Side-Chain Substitutions in a Minibinder Against Ribosomal Protein L22

Our target is the bacterial 50S ribosomal protein L22, with this sequence: MSLKNYTASTVLNYTPQKARLVLNIIRGMVLSQALEQLAHNSRPKSKKIYHLLLSAASNLSLVETEYDKFKVDSIFAEEAQRLYRSIPRARGTAHRIARRYSRIKVTLAAI

We start from this minibinder: DSEEDEVDFFVILMTLLANMLIKELKKKGAKKYVKEVKKLKKEITKKVSPKDLDSRYEKMRKLAEKVAGFISPKTIKRIEKILEEWAKQ

In silico complex, binder last:
């Protein structure tokens, strides 16, 4: 039997190594604090982690007044491999061989 | 666009690092340095382009060195490791 052990997930156009630099900082934060810190900036792609946390809160049916009662219990990056097979390979000089994607999985837990 | 993705990631990472510094400096009562880090946070995350990353990274690194004596050794080592990992890529 396979059980899902995360509250929400998303895919990022970053390598897992780069993604982990951010994820390692926010792991363990109170949800409201993490959302506040990640809300900064106007760039749509940079909000994917922010929206991931909002999606996780929605999956737990949390309202905003409850965000200070939950924490980012676990958050991690896995390599997302479904796109490797659709990426064409260039013969000779390969400026781009394959784009590495990260699947980010988050778990929220009550404090 | 991978260059714009890197800028977006830089902004998030530097914001989080600045917040770590601010938290530690507030615990030590280093009010002047709290103001200095808040100012840098705004400066290095506003209107960033790919060509600005190296100079803005250096500003963050230098400020972290300047305030290193006012924060816990564990926190400064964590920040230095993150900056080092960023600089490798």
């Amino acid at each position: 039997m396979s059980l899902k052990n995360y509250t929400a997930s998303t895919v990022l156009n970053y390598t897992p190594q780069k993604a982990r630099l951010v994820l390692n900082i926010i792991r363990g934060m109170v949800l409201s604090q993490a959302l506040e810190q990640l809300a900064h900036n106007s760039r749509p792609k940079s909000k994917k982690i922010y929206h991931l946390l909002l999606s996780a809160a929605s999956n737990l049916s949390l309202v905003e007044t409850e965000y200070d009662k939950f924490k980012v219990d676990s958050i991690f990056a896995e390599e997302a491999q479904r796109l490797y097979r659709s990426i064409p390979r260039a013969r000779g000089t390969a400026h781009r061989i394959a784009r590495r994607y990260s699947r980010i999985k988050v778990t929220l837990a009550a404090i | 666009d991978s260059e714009e993705d890197e800028v977006d990631f830089f902004v998030i990472l530097m914001t989080l690092l600045a917040n770590m510094l601010i938290k530690e400096l507030k615990k030590k009562g280093a009010k002047k340095y709290v103001k200095e880090v808040k100012k840098l946070k705004k400066e290095i995350t506003k209107k960033v382009s790919p060509k600005d990353l190296d100079s803005r990274y250096e500003k963050m690194r230098k400020l972290a060195e300047k305030v290193a004596g006012f924060i816990s050794p564990k926190t400064i080592k964590r920040i230095e490791k993150i900056l080092e990992e960023w600089a490798k890529q």

Every structure and effect we discuss comes from computational prediction, and none has been confirmed by experiment.

Step 1. We begin with Q89->N, and predicted affinity is higher. This is the binder's C-terminal residue, in a loop after helix 4. The glutamine only grazes the target's K18, while the shorter asparagine settles against it. Elsewhere, the binder's D5, L13 and W86 pick up the target's N13, V22 and L21, respectively, and the binder's D8 loses its packing with target R43. The benefit may therefore come from a small reseating of the whole interface. We keep N89, and this design becomes our template, the best so far and the basis for the next comparison.

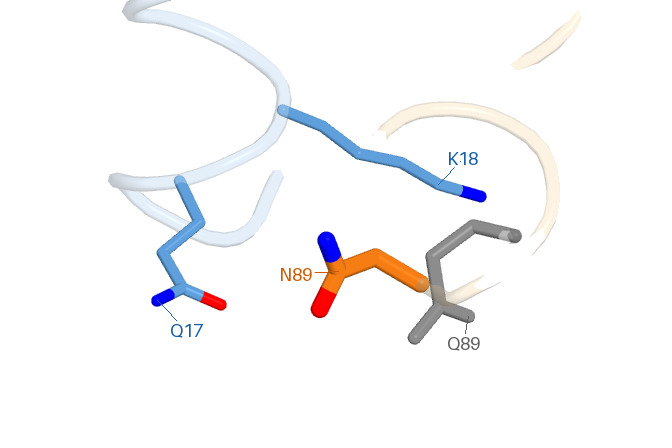
Q89->N near the target's Q17 and K18, with the old side chain in gray, the new one in orange and target residues in blue. These views use one predicted model apiece and draw its polar contacts as dashes; the text counts only contacts that most of the models share.

Step 2. F9->Y, in helix 1, is predicted to boost binding. The phenylalanine lies against the target's L12, Y14, A19, V22 and I49, with a backbone hydrogen bond to Y14. Tyrosine keeps A19 and V22 and trades the rest for P16 and K45. Nearby, the binder's D8 regains its packing with target R43 and hydrogen-bonds to the backbone of target K45, and the binder's I12 also reaches K45. Some contacts go, including binder D5 with target Y14 and binder D8 with target S46. Plausibly, the hydroxyl favors a less buried ring position that seats the helix better against K45. Y9 joins the template.

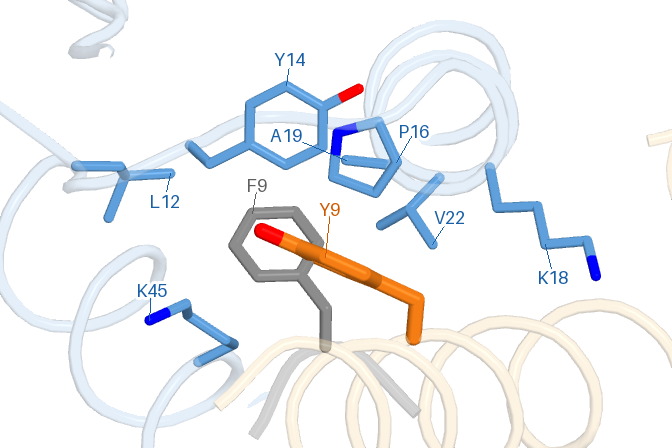
F9->Y among the target's L12, Y14, P16, K18, A19, V22 and K45.

Step 3. With E85->A, in helix 4, the design is far less likely to bind, by the model. The glutamate rests against the target's L21, a reminder that a charged side chain also has methylene groups to pack with. Alanine may be too short to cover that leucine, although the variant has no reliable placement on the target for us to inspect. We keep E85.

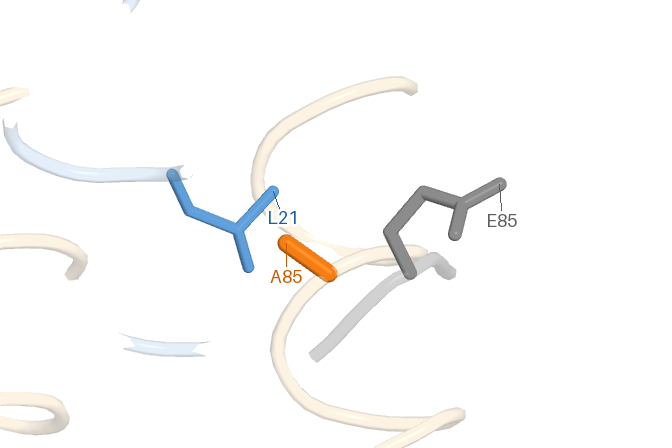
E85->A, laid onto the template's pose, beside the target's L21.

Step 4. Next comes L13->F, and predicted affinity is much lower. This helix 1 leucine fits against the target's L21 and V22. Phenylalanine is also hydrophobic, but its ring is larger and rigid, and it may crowd a spot that leucine already fills. That is an inference, since the model cannot settle on a binding mode. The template is unchanged.

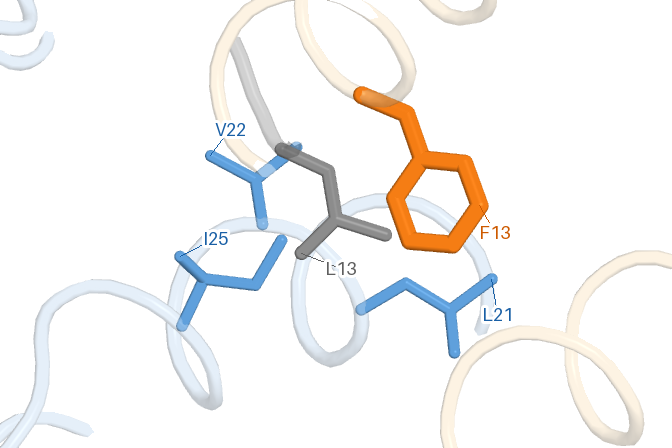
L13->F beside the target's L21, V22 and I25.

Step 5. E4->M is predicted to diminish binding sharply. Near the start of helix 1, the glutamate forms a salt bridge with the target's R43. Methionine offers similar reach without the charge, and the complex becomes uncertain. This suggests that the arginine needs an acidic partner here, so E4 stays.

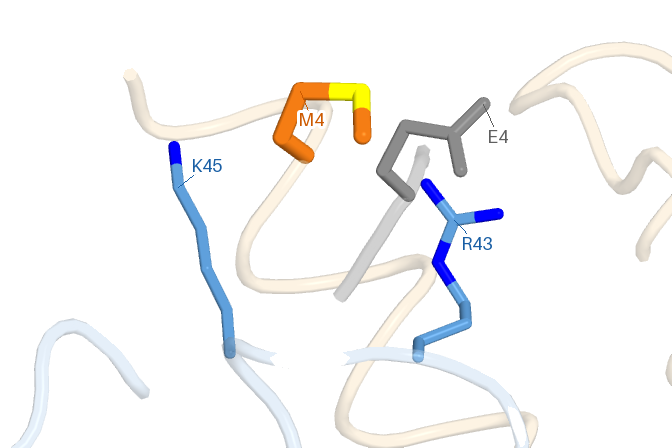
E4->M near the target's R43 and K45.

Step 6. For N19->T, predicted affinity is far lower. Farther along helix 1, the asparagine lies against the target's Q37 and hydrogen-bonds to it. Threonine is polar too, but it is shorter and branches at the beta carbon, so it probably cannot reproduce that amide-to-amide pairing. No dependable arrangement emerges for the variant, and we stay with asparagine.

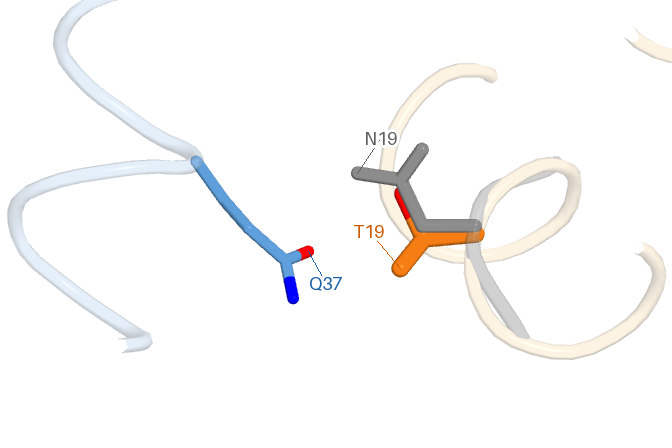
N19->T, laid onto the template's pose, beside the target's Q37.

Step 7. D8->W leaves the design much less likely to bind, by the model. This helix 1 aspartate sits against the target's R43 and K45, making a salt bridge to the arginine and a hydrogen bond to the lysine's backbone. Tryptophan removes the carboxylate and adds a bulky ring. Either could be the problem, and with the variant's position in doubt we cannot separate them. We retain D8.

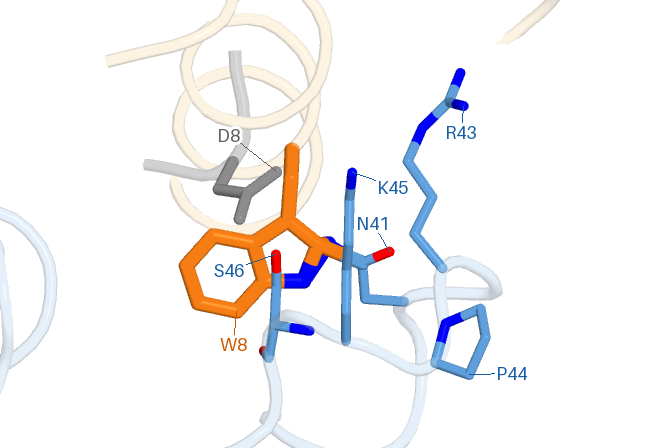
D8->W with the target's N41, R43, P44, K45 and S46.

Step 8. We try M20->D, which is predicted to diminish binding greatly. In the template, this helix 1 methionine only brushes the target's I25, so the lost contact hardly explains an unresolved complex. Perhaps a charge is costly beside that hydrophobic surface, or aspartate, a poor helix former, unsettles the binder itself. The methionine remains.

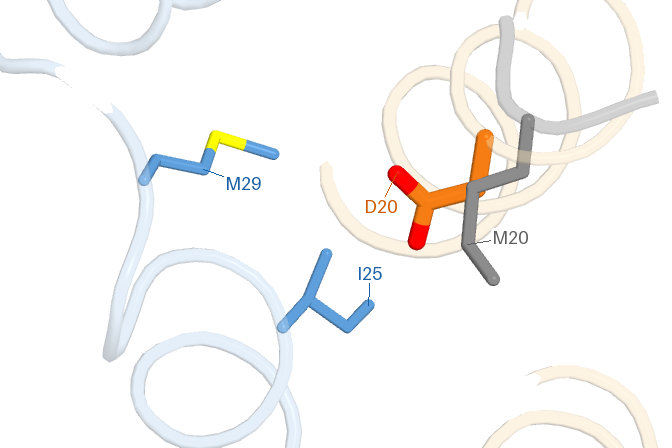
M20->D near the target's I25 and M29.

Step 9. Back at position 8, D8->T gives a much lower predicted affinity, again without a trustworthy binding mode. Threonine is close to aspartate in size, so bulk cannot account for both results at this position. What threonine and tryptophan share is the loss of the carboxylate, which points to the interactions with the target's R43 and K45 as the likely requirement. D8 stays in the template.

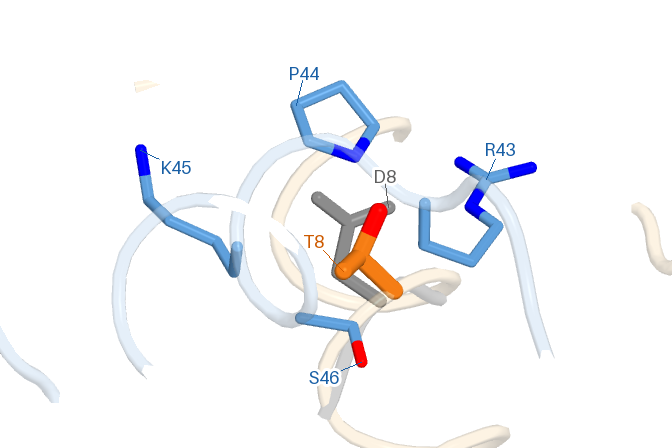
D8->T, laid onto the template's pose, with the target's R43, P44, K45 and S46.

Step 10. V11->A, also in helix 1, is predicted to diminish binding substantially. Valine nestles against the target's N41 and R43, and alanine scarcely reaches either. The binder's Y9 and I12 both lose the target's K45, while Y9 finds target Y14 and a hydrogen bond to the backbone of target A19. Those gains evidently do not compensate. The valine's methyl groups seem to help hold the helix in place, and we keep them.

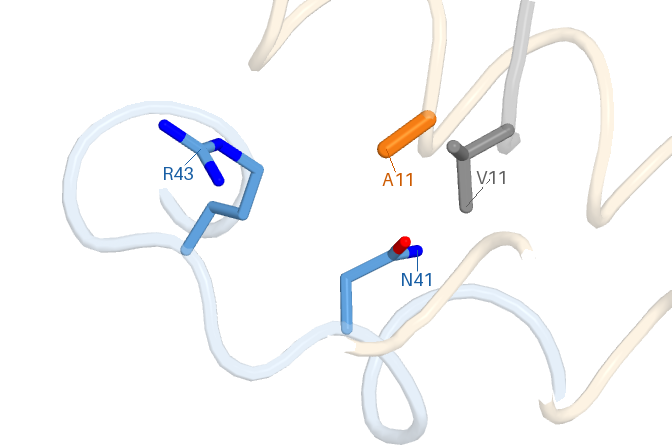
V11->A beside the target's N41 and R43.

Step 11. After L17->M, the design is far less likely to bind, by the model. This helix 1 leucine has only a glancing contact with the target's I25, yet a conservative replacement leaves the model unsure where the binder sits. The contacts do not explain this, though leucine might support the binder's own fold. We leave L17 alone.

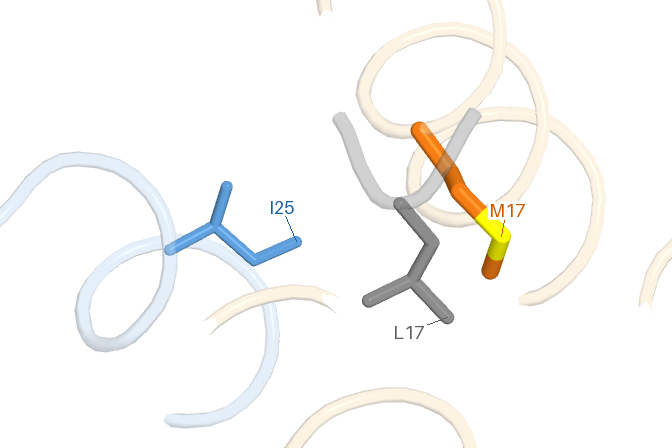
L17->M near the target's I25.

Step 12. With E6->V, predicted affinity is lower. The glutamate, early in helix 1, both lies along the target's K18 and forms a salt bridge with it. Valine preserves the packing but cannot pair with the charge. The binder's D5 gains packing with target K45 and its W86 a backbone hydrogen bond to target K18, while its V11 loses target N41. The missing salt bridge is the simplest explanation, and the template keeps E6.

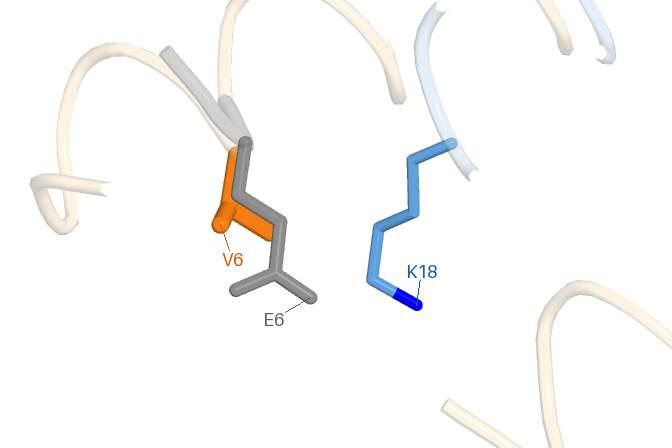
E6->V beside the target's K18.

Step 13. V7->A is predicted to diminish binding by a large margin. This helix 1 valine leans on the target's R43, which alanine barely reaches, and the binder's V11 also slips away from target N41. Apparently the arginine benefits from nonpolar support as well as from the acids around it. We hold on to V7.

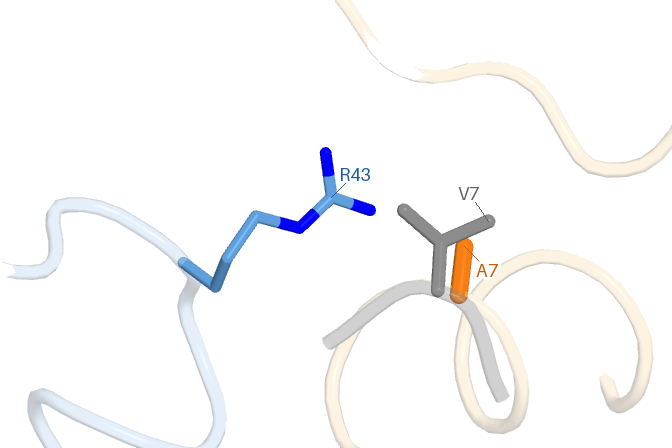
V7->A beside the target's R43.

Step 14. We return to position 6 with E6->L, and predicted affinity is far lower. Leucine is longer than valine and better suited to a helix, but this variant has no convincing placement at all. Both substitutions give up the salt bridge to the target's K18, which suggests that hydrophobic contact cannot replace it. Why leucine fares worse is unclear. E6 stays.

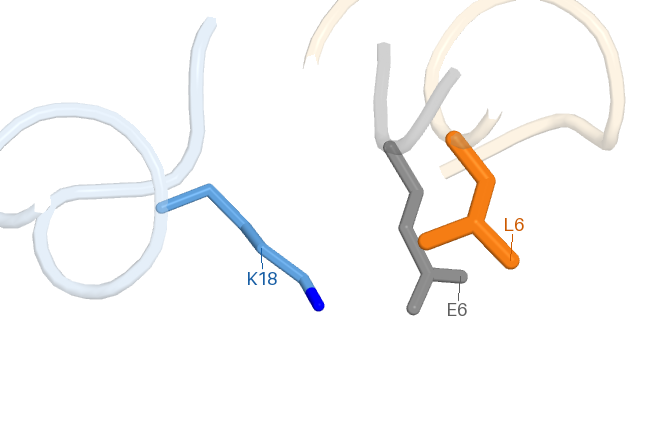
E6->L beside the target's K18.

Step 15. T45->I, in helix 2, makes the design more likely to bind, by the model. The binder's threonine has no persistent contact with the target, whereas isoleucine reaches the target's N41. Both side chains are beta-branched, but isoleucine is longer and wholly nonpolar. It appears to extend the interface beside the same asparagine that the binder's V11 touches, with no contacts lost elsewhere. I45 enters the template.

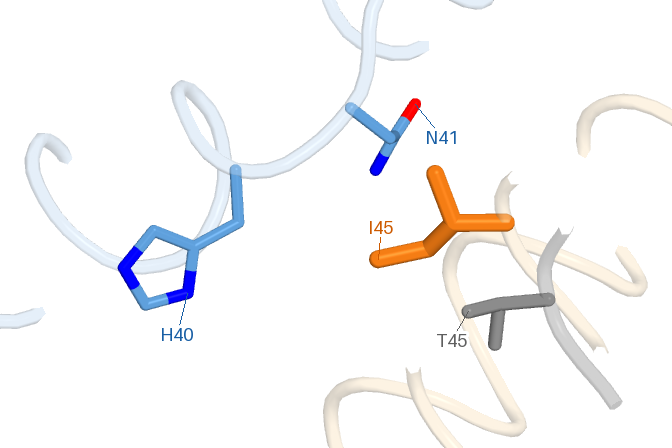
T45->I near the target's H40 and N41.

Step 16. We apply E85->A to this updated template, and it is predicted to diminish binding severely. As in step 3, the side chain that rests on the target's L21 is cut back, and the complex cannot be modelled with confidence. The added contact from helix 2 does not seem to make this helix 4 contact dispensable, so E85 remains.

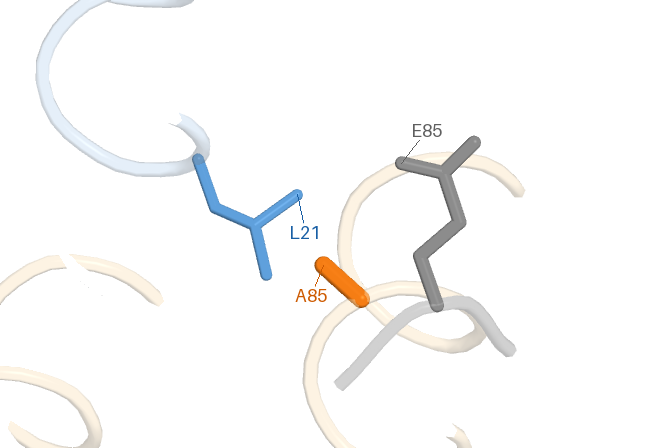
E85->A, laid onto the updated template's pose, beside the target's L21.

Step 17. V11->A, now alongside I45, gives a far lower predicted affinity. Alanine loses the target's R43 and only skims its N41. The binder's Y9 turns toward target Y14 and hydrogen-bonds to the backbone of target K18 and A19. Meanwhile, target K45 loses its packing with the binder's Y9 and I12 and its backbone hydrogen bond with the binder's D8. Much as in step 10, new hydrogen bonds seem a poor trade for the hold on R43 and K45. We keep valine.

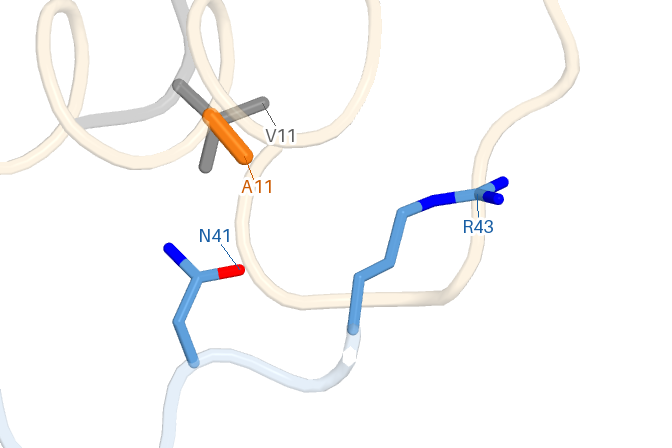
V11->A in the updated template, beside the target's N41 and R43.

Step 18. K39->G leaves predicted affinity about the same. At this helix 2 position, neither lysine nor glycine makes a lasting contact with the target, which may be why even a helix-weakening residue is tolerated. With nothing gained, the template keeps K39.

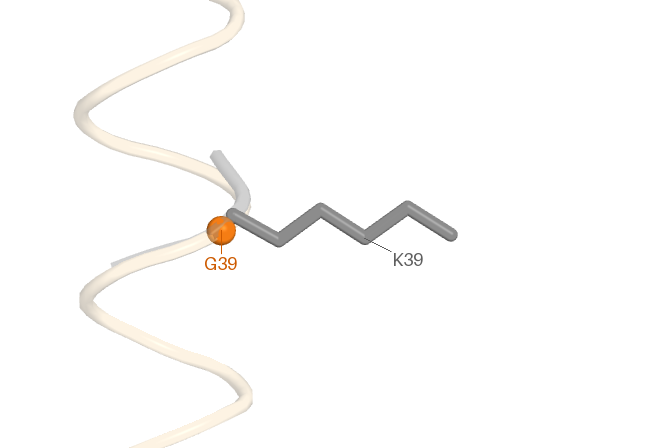
K39->G, with no target residue close enough to be drawn.

Step 19. On the template carrying I45, V7->A is predicted to diminish binding, though less steeply than in step 13. Again alanine keeps only a faint contact with the target's R43, and now the binder's V11 and I45 both lose the target's N41. This suggests that V7 helps position the neighboring contacts as well as making its own. The valine stays.

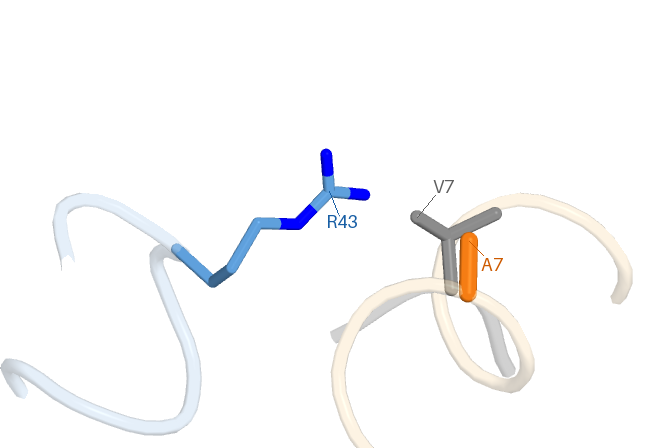
V7->A in the updated template, beside the target's R43.

The best design overall is the template from step 15, carrying F9->Y + T45->I + Q89->N. Its predicted affinity is far higher than that of the starting design, and its interface is modelled with confidence.

Here is its sequence: DSEEDEVDYFVILMTLLANMLIKELKKKGAKKYVKEVKKLKKEIIKKVSPKDLDSRYEKMRKLAEKVAGFISPKTIKRIEKILEEWAKN

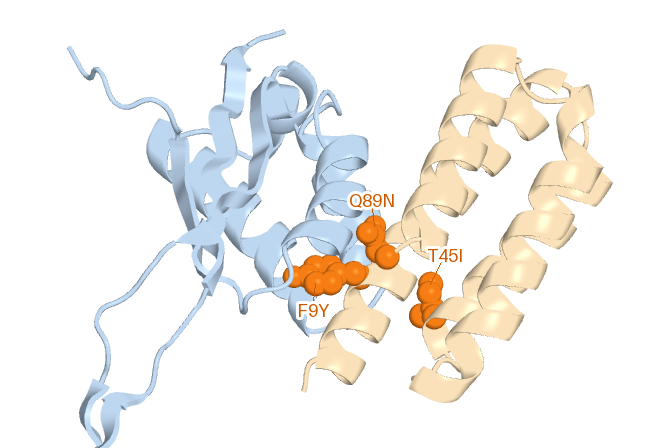
The whole final complex, with the target in pale blue, the binder in pale orange and the side chains that differ from the start as orange spheres.

So what does L22 want from a binder? The predictions favor a helix 1 that offers acids to the target's basic residues: E4 and D8 to R43, E6 to K18, and D5, which goes untested, to K45. They also favor nonpolar support close by, with the binder's V7 and V11 against target R43, and its V11 and I45 against target N41. At binder position 9, tyrosine is preferred to phenylalanine, lying against the target's K18, A19, V22 and K45.

The target's hydrophobic L21, V22 and I25 are covered in the model by the binder's aliphatic I12, L13, L16 and I82, together with E85 and W86 on helix 4. Of these, only L13 and E85 are tested, and both are favored over their replacements. Polar contacts complete the site: the binder's N19 hydrogen-bonds to target Q37, its R78 bonds to the backbone of target N24, and its N89 rests against target K18.

The predictions argue against removing the acids at binder positions 4, 6 and 8, trimming positions 7, 11 or 85 to alanine, putting phenylalanine at 13, or replacing the amide at 19 with threonine. They also favor keeping L17 and M20, however light their contacts look. What they reward here are modest changes in side-chain shape that refine or extend the packing while the salt bridges stay in place.